# Mutating an antibody against a Streptomyces DUF317 protein

The target is a DUF317 domain-containing protein from Streptomyces. Its site spans beta strands and adjoining loops, mixing aromatic, acidic and basic side chains.

Target sequence: MPSLDLPTTATAAEIITAALAERDITAEFMDEPLIGAGTNTWLDISSDQTATDVDYSRPYVSLYVYTEQTDDASVDRPIESRFDSWRVVVGDGTGRERLAFTAPAPEVDPVVEYIANWLTAPQN

Starting antibody, heavy and light variable domains: VH: EVQLVESGGGLVQPGGSLRLSCAASGFFFSFGRMSWVRQAPGKGPEWVANIDQFRNKTHYVDSVKGRFTISRDNAKNSLYLQMNSLRAEDTAVYYCARLGSYYDTLDYWGQGTLVTVSS VL: DIQMTQSPSSLSASVGDRVTVTCRASEFIDNNLNWYQQKPGKAPKVLIYAASSLYSGVPSRFSGSGSGTDFTLTISSLQPEDFATYYCQQGYWTRLTFGQGTKLEIK

Modelled complex:
């Protein structure tokens, strides 16, 4: 568990949002119905931390937990397997995205450190 | 085993439309990332479109943007490409392909369906 | 978009030869480089992913190396079934791009 006092039933979003908030980083919860079934959930983090909404025409991060066995992406449920992974996707604001960083799902601190460093890095 | 089967290709006049289909089996389609890749006669492959496993986000090569629409129907394990305002340069074999989880590897390809745009 | 440049565009070789094909990306792609083999009338088939990882079922005579912008595919001892066209493809950005190919022919 991270250094925060969250219950073991906390969702991935609750855990990492609390950890990001300790670094003064704001994330926005996002969801989208899948065509035919289910809902994907993720967190968006704007390069402009003063913005009220994520602007995809500017650099951003999209962040979620990936479950390889089911090829599933979510943040709205607890982390149930140490073999699930955080995925940090970055967009450059021009319509391109890439998978920039991964970590085992229980390891929240490396994800927070990556995002904190990304926010302070020069945007090229 | 993973299988991808394309259909819907054919001969069409410039300005016409076609809808390609891809039937998928042997993997958990609902959350997989999928792609259309085309190959003109005598040329290398050209990526056409992706549909993302989250946000239903789509990406297109610039030459088809605004004319082609990628979509999926997870209940039918099917991927689609709606092609409008077709041009001669769209003539190609169109492949349905699966994107791998980490490196955007196109790890499974169908056998392709031919689209010919000709007067 | 990232431009992928392969060389040579064609190559003649004999069975048993060691063959090297190169691929250069126009910008940094880390190790997100995949290699494909294509035979006439068939879909491409993945050989190498992540620059150097051999895809399941691919013979060990195939190998890949490189990172950043410069990548190499090597066939250590050419077999008759290896005469085909080879493509590289970057997966670093969602807008995928392929090299124009290297055709490997019997000498």
């Amino acid at each position: 568990m991270p250094s925060l006092d969250l219950p073991t039933t906390a969702t991935a979003a609750e855990i990492i949002t609390a950890a990001l908030a300790e670094r003064d980083i704001t994330a926005e919860f996002m969801d989208e119905p899948l065509i035919g079934a289910g809902t994907n959930t993720w967190l968006d983090i704007s390069s402009d931390q003063t913005a009220t909404d994520v602007d995809y025409s500017r650099p951003y991060v999209s962040l979620y937990v990936y479950t390889e066995q089911t090829d599933d992406a979510s943040v709205d449920r607890p982390i149930e397997s140490r073999f699930d992974s955080w995925r940090v996707v970055v967009g450059d604001g021009t319509g391109r995205e890439r998978l920039a960083f991964t970590a085992p799902a229980p390891e929240v601190d490396p994800v927070v450190e990556y995002i904190a460093n990304w926010l302070t890095a020069p945007q090229n | 085993e993973v299988q991808l089967v394309e259909s819907g290709g054919g001969l069409v006049q410039p300005g016409g439309s076609l809808r390609l289909s891809c039937a998928a089996s042997g993997f958990f389609f609902s959350f997989g990332r999928m792609s259309w890749v085309r190959q003109a006669p005598g040329k290398g492959p050209e990526w056409v479109a992706n549909i993302d496993q989250f946000r239903n986000k789509t990406h297109y090569v610039d030459s088809v943007k605004g004319r082609f629409t990628i979509s999926r129907d997870n209940a039918k394990n099917s991927l689609y490409l709606q092609m409008n305002s077709l041009r001669a340069e769209d003539t190609a074999v169109y492949y349905c392909a699966r994107l791998g989880s980490y490196y955007d590897t196109l790890d499974y390809w169908g056998q392709g369906t031919l689209v010919t745009v000709s007067s | 978009d990232i431009q992928m440049t392969q060389s040579p565009s064609s190559l003649s070789a004999s069975v048993g030869d060691r063959v090297t094909v190169t691929c250069r990306a126009s910008e940094f792609i880390d190790n997100n480089l995949n290699w494909y083999q294509q035979k006439p009338g068939k879909a491409p088939k993945v050989l190498i992913y992540a620059a150097s990882s051999l895809y399941s079922g691919v013979p060990s005579r195939f190998s890949g190396s490189g990172s950043g912008t410069d990548f190499t595919l090597t066939i250590s001892s050419l077999q008759p079934e290896d005469f085909a066209t080879y493509y590289c493809q970057q997966g670093y950005w969602t807008r995928l791009t392929f090299g124009q190919g290297t055709k490997l022919e019997i000498k």

Numbering runs sequentially along each chain, without an antibody scheme. All structures and outcomes here come from computation, and none from experiment.

Initially, heavy CDR-H1 meets target D71, CDR-H2 covers target W42 and Y64 and reaches E97, and CDR-H3 touches target L99. The light chain lies along target R96, E97 and R98. Each candidate is compared with the parent sequence, the best design so far, and its mutations carry forward only if it ranks higher.

## Heavy F to I at position 28 and Y to L at 102

Both mutations replace aromatic rings with branched aliphatic groups. Heavy F28 has no consistent target contact, while heavy Y102 rests against target L99.

The candidate ranks level with the parent sequence. Heavy I28 grazes target T70 and D71, and heavy L102 meets target R87 and L99, suggesting that leucine can supply the nonpolar contact of the ring.

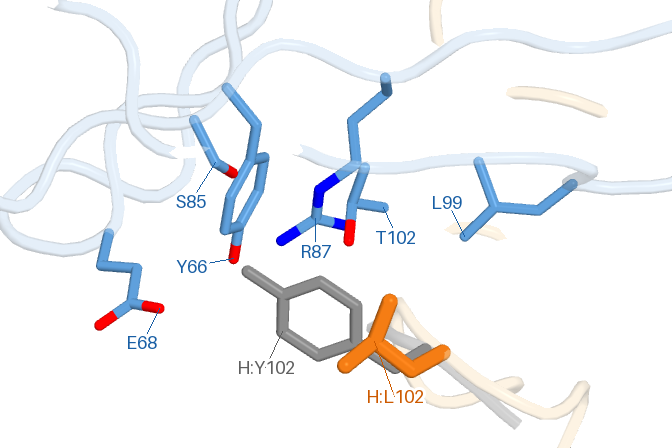
Heavy Y to L at position 102, with the old side chain gray, the new one orange and target residues, including R87 and L99, blue. In every panel, a dashed line is a polar contact in that particular model; the text follows the consensus of the predictions, so the two can differ.

## Heavy F to K at position 31 and Y to E at 102

Charged residues replace heavy F31, which lies against target D71, and heavy Y102, which touches target L99.

The pair is predicted to be harmless but brings no gain. Heavy K31 contacts target T70 and D71, while heavy E102 only brushes target R87. Neither forms a salt bridge, which may be why the complementary charges add nothing.

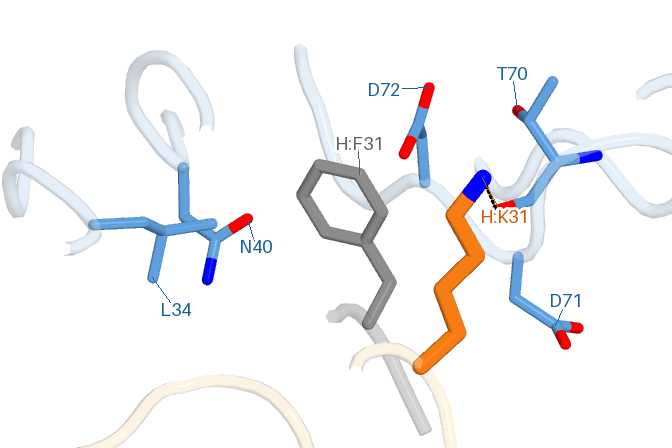
Heavy F to K at position 31, beside target T70, D71 and D72.

## Heavy F to N at position 28 and S to E at 101

Heavy F28, without a steady partner, becomes an amide. Heavy S101, which skims target Y66, R87 and L99, becomes an acid.

The ranking hardly moves. Heavy N28 hydrogen-bonds to the target T70 backbone, and heavy E101 lies against target Y66 and forms a salt bridge with R87. The cost of stripping water from these polar groups may cancel their benefit.

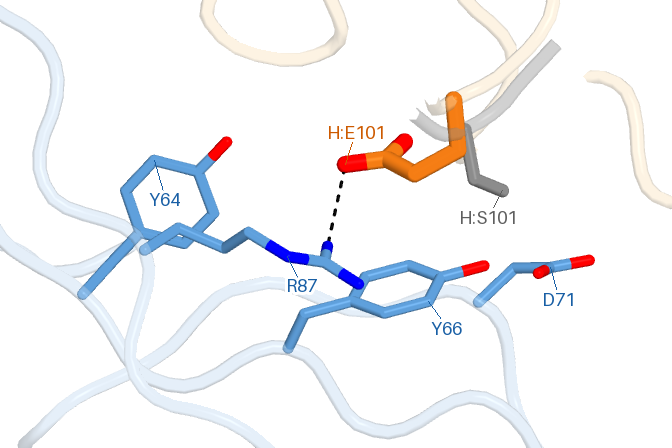
Heavy S to E at position 101, near target Y66 and R87.

## Heavy F to W at position 31, G to I at 32, F to Y at 54 and Y to K at 102

Heavy F31 touches target D71, to which the heavy G32 backbone hydrogen-bonds. Heavy F54 sits among target N40, W42, Y64 and A73, and heavy Y102 meets target L99.

This candidate scores below the parent sequence. It has no reliable placement on the target, so its contacts are unknown. Added bulk at heavy positions 31, 32 and 54 might crowd the interface.

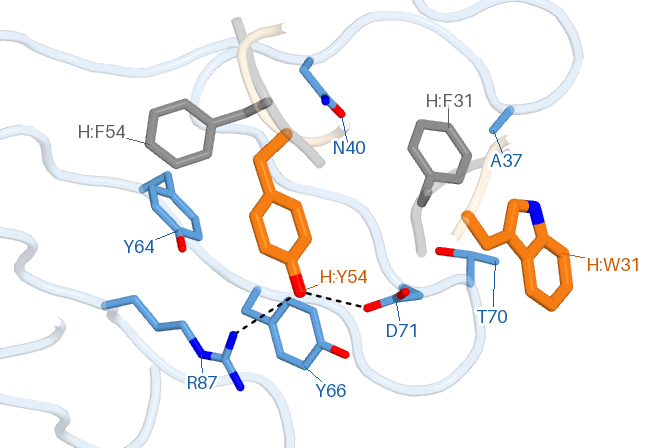
Heavy F to Y at position 54 and F to W at 31, with target N40, Y64 and D71.

## Heavy F to E at position 31, F to L at 54 and N to G at 56; light T to S at 94

Heavy F31 contacts target D71, and heavy F54 covers target W42 and Y64. Heavy N56 and light T94 make backbone hydrogen bonds to target E32 and E97, respectively.

Together the mutations are expected to hurt. The modelled arrangement is uncertain, and although an acid beside target D71 could be repelled, the three smaller side chains might also lose useful packing.

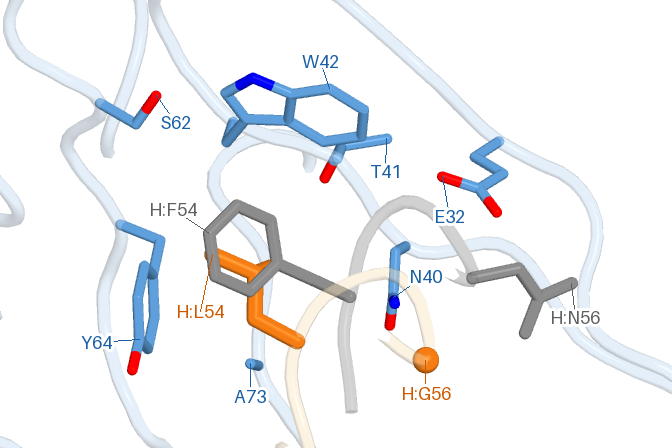
Heavy F to L at position 54 and N to G at 56, with target E32, W42 and Y64.

## Heavy R to N at position 55 and Y to I at 102

Heavy R55 hydrogen-bonds to target S62 and forms a salt bridge with E97. Heavy Y102 leans on target L99.

The candidate ranks worse, and no dependable complex emerges. Asparagine lacks arginine's reach and charge, so losing the bridge is a plausible cause, though the isoleucine may contribute.

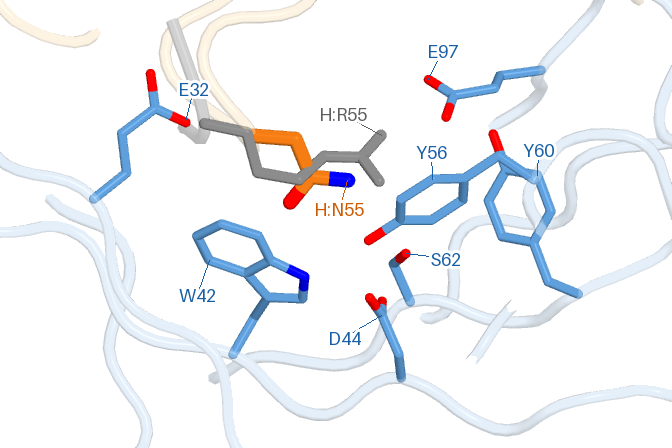
Heavy R to N at position 55, near target W42, S62 and E97.

## Heavy F to V at position 54 and Y to L at 102

Smaller hydrophobic residues replace heavy F54, which contacts target N40, W42, Y64 and A73, and heavy Y102, beside target L99.

This pair is predicted to be helpful and enters the parent sequence. Heavy V54 retains contact with target W42 and Y64, while heavy L102 skims target R87 and L99. The same leucine appeared earlier in a neutral candidate, which hints that compact valine fits the aromatic patch better, but valine is never tested alone.

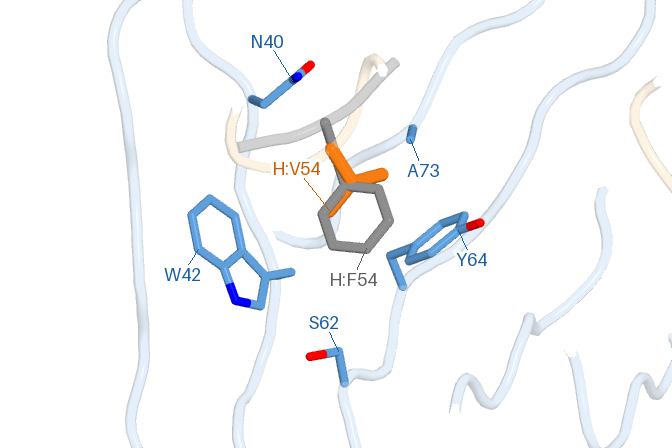
Heavy F to V at position 54, beside target W42 and Y64.

## Light Y to D at position 92 and R to D at 95

Two acids enter CDR-L3. In the parent sequence, light Y92 lies against target R98 and hydrogen-bonds to it, while light R95 grazes target G95 and R96.

The candidate ranks far lower and cannot be placed with confidence. Acids look like natural partners for arginines, but short aspartate probably cannot replace the broad surface that tyrosine offers target R98.

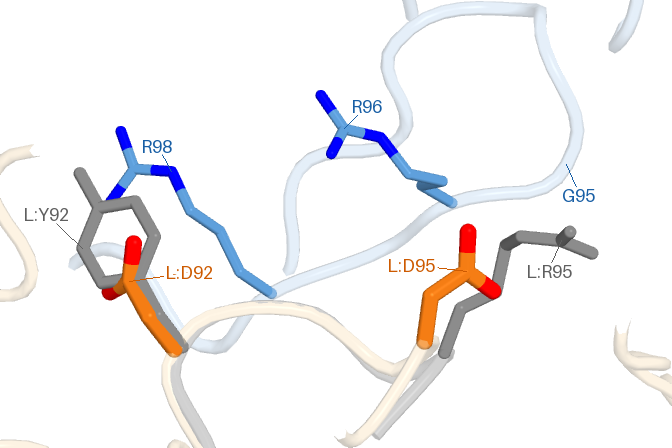
Light Y to D at position 92 and R to D at 95, with target G95, R96 and R98.

## Heavy F to M at position 28; light E to D at 27

Both mutations are conservative. Heavy F28 now rests on target T70, and light E27 in CDR-L1 forms a salt bridge with target R96.

The result scores below the parent sequence. Neither new residue keeps a steady target contact. Aspartate is one methylene shorter than glutamate and likely falls short of the arginine, although either loss could matter.

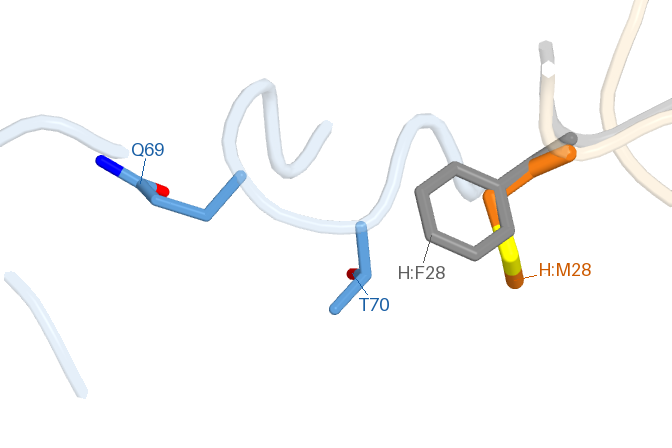
Heavy F to M at position 28, near target Q69 and T70.

## Heavy F to K at position 31, R to E at 33, G to D at 100 and D to E at 107

Heavy F31 now touches target L34, D71 and D72. The other three residues, in CDR-H1 and CDR-H3, have no regular target partner.

This candidate ranks better and becomes the parent sequence. Heavy K31 stays against target D71 and forms a salt bridge with D72, while the new acids make no steady target contact. Nearby, hydrogen bonds appear from the heavy V54 backbone to target N40 and from heavy N56 to target E32. Heavy D52 also no longer sits close to the like-charged target E97.

Lysine plausibly suits this acidic loop, but its earlier appearance brought no gain, so the surrounding mutations may matter too.

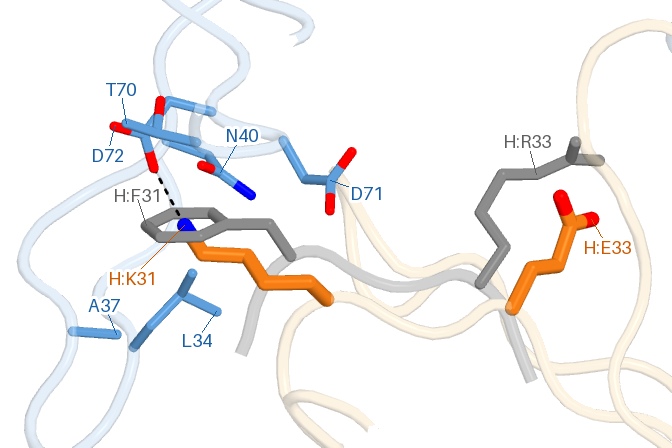
Heavy F to K at position 31 and R to E at 33, with target L34, D71 and D72.

## Heavy S to A at position 101; light Y to D at 92

Each mutation removes a hydroxyl group. Heavy S101 now hydrogen-bonds to target R87, and light Y92 both contacts and hydrogen-bonds to target R98.

The pair is predicted to be very harmful, leaving no trustworthy structure. Light D92 has now appeared in two large setbacks, making it the likelier culprit.

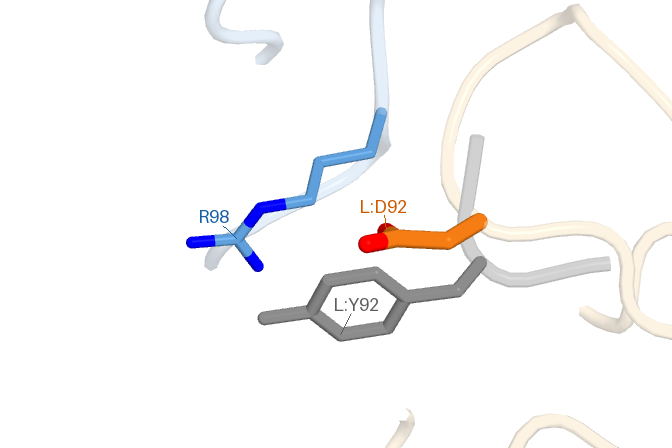
Light Y to D at position 92, overlaid on the parent's pose beside target R98.

## Heavy K to R at position 31; light Y to L at 92

Heavy K31 touches target D71 and pairs with D72, while light Y92 holds its hydrogen bond to target R98.

The candidate ranks lower. Heavy R31 still meets target D71 and light L92 still meets target R98, but the salt bridge and hydrogen bond are gone. Either loss could explain the drop, and keeping a charge evidently need not keep its bridge.

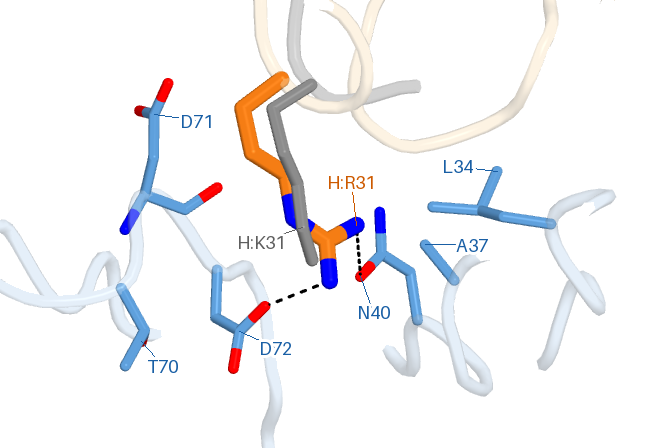
Heavy K to R at position 31, near target D71 and D72.

## Heavy G to H at position 32; light R to P at 95

Heavy G32 has no lasting target contact at this stage, and light R95 lies against target R96.

The candidate scores above the parent sequence and replaces it. Neither new residue steadily touches the target. Light W93 gains contact with target V90, while heavy S101 loses its hydrogen bond to target R87 and light T94 its packing against target E97.

These contacts do not clearly explain the gain. Replacing glycine and introducing proline both restrict a backbone, so stiffer loops are one possibility.

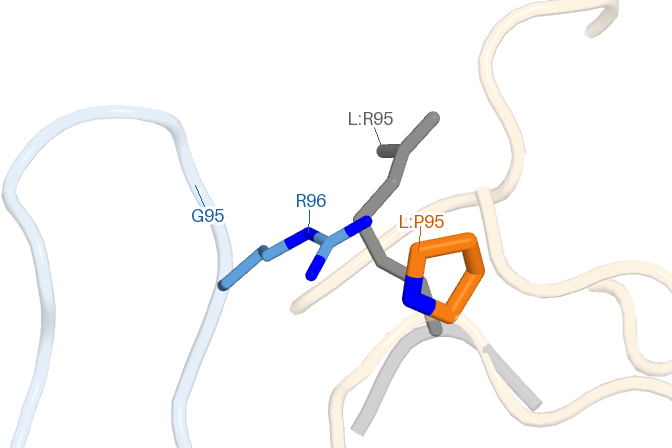
Light R to P at position 95, beside target G95 and R96.

## Light Y to E at position 92 and W to K at 93

Charges replace neighbouring rings. Light Y92 rests on target R98, and light W93 spreads across target V90, R96, E97 and R98.

These mutations are expected to hurt badly, and the geometry of the complex is unresolved. Flexible charged side chains probably substitute poorly for flat rings lying along the target's arginines.

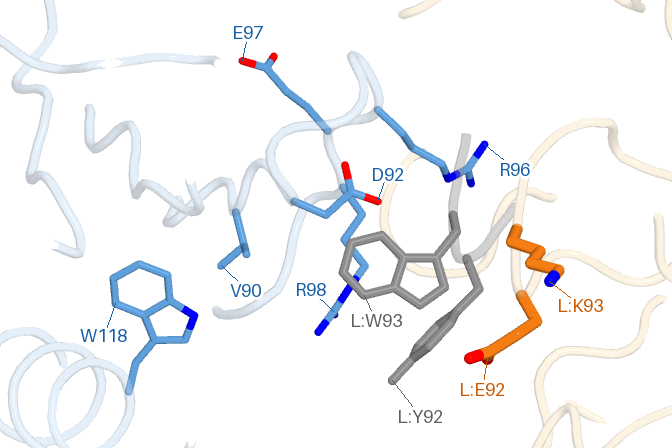
Light W to K at position 93 and Y to E at 92, with target V90, R96, E97 and R98.

## Heavy Q to H at position 53 and D to M at 104

Heavy Q53 hydrogen-bonds through its backbone to target N40, whereas heavy D104 has no consistent target partner.

The ranking is essentially unchanged. Heavy H53 keeps the bond and heavy M104 remains uninvolved, presumably because neither position relies on its side chain to engage the target.

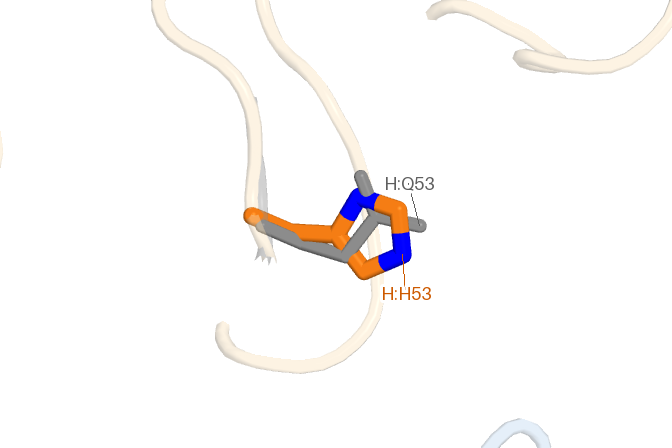
Heavy Q to H at position 53, with no target residue near enough to draw.

## Heavy K to R at position 31, R to G at 55, K to Y at 57 and S to G at 101

Heavy K31 bridges to target D72. Heavy R55 engages target W42, S62 and E97, heavy K57 also touches target E97, and heavy S101 brushes target R87 and L99.

This candidate scores far below the parent sequence, with no credible placement. Removing heavy R55 is a reasonable suspect, given the earlier asparagine result, but heavy R31 has also accompanied a decline.

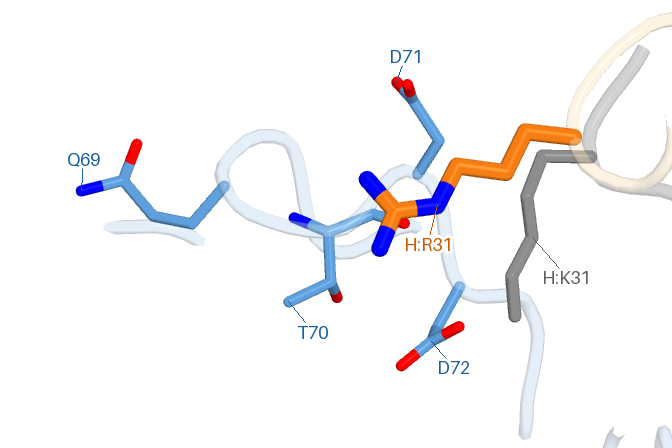
Heavy K to R at position 31, overlaid on the parent's pose near target D71 and D72.

## Light Y to R at position 92 and T to V at 94

Light Y92 contacts target R98. Light T94 hydrogen-bonds to the target backbone at G95 and E97, and also pairs its own backbone with that of E97.

The mutations are predicted to be harmless, and the parent sequence stays. Light V94 keeps only the backbone pairing. Light R92 lies against target R98 despite their like charges and hydrogen-bonds to the target N124 backbone. Light F28 also reaches target N124, while light W93 loses target V90. Gains and losses appear to balance.

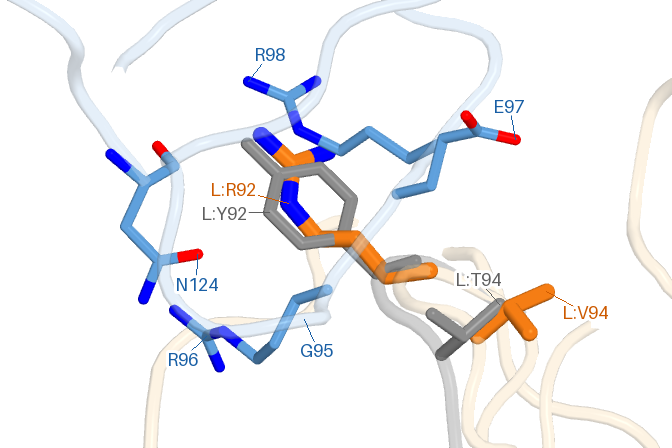
Light T to V at position 94 and Y to R at 92, with target G95, E97, R98 and N124.

## The resulting design and what the target favors

The best design is the candidate that introduces heavy H32 and light P95, and it ranks far above the start. It also inherits heavy K31, E33, V54, D100, L102 and E107.

Final sequence: VH: EVQLVESGGGLVQPGGSLRLSCAASGFFFSKHEMSWVRQAPGKGPEWVANIDQVRNKTHYVDSVKGRFTISRDNAKNSLYLQMNSLRAEDTAVYYCARLDSLYDTLEYWGQGTLVTVSS VL: DIQMTQSPSSLSASVGDRVTVTCRASEFIDNNLNWYQQKPGKAPKVLIYAASSLYSGVPSRFSGSGSGTDFTLTISSLQPEDFATYYCQQGYWTPLTFGQGTKLEIK

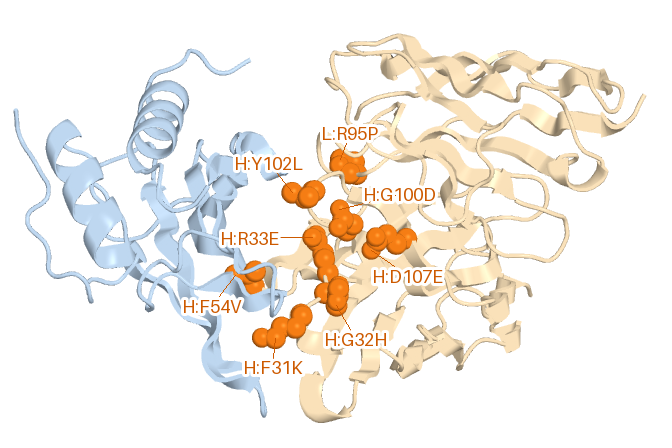
The whole final complex, with the target pale blue, the antibody pale orange and side chains that differ from the start as orange spheres.

On the heavy chain, the predictions favor lysine at position 31 facing target D71 and D72, compact valine at 54 against target Y64 and A73, and arginine at 55 reaching target S62 and E97. Heavy N56 and the backbones of heavy 53 and 54 add hydrogen bonds, while heavy 102 does not seem to need a ring.

On the light chain, they favor glutamate at 27 for target R96, tryptophan at 93 across target V90 and R96 to R98, and a backbone at 94 paired with target E97. Light 92 appears to need a long side chain with a flat group against target R98, either tyrosine or, alongside light V94, arginine.

The predictions argue against acids at light 92, shortening light E27, and replacing heavy K31, heavy R55 or light W93. Because every mutation arrives in combination, these preferences are inferences, but together they suggest that an opposite charge helps only where shape and reach also suit the site.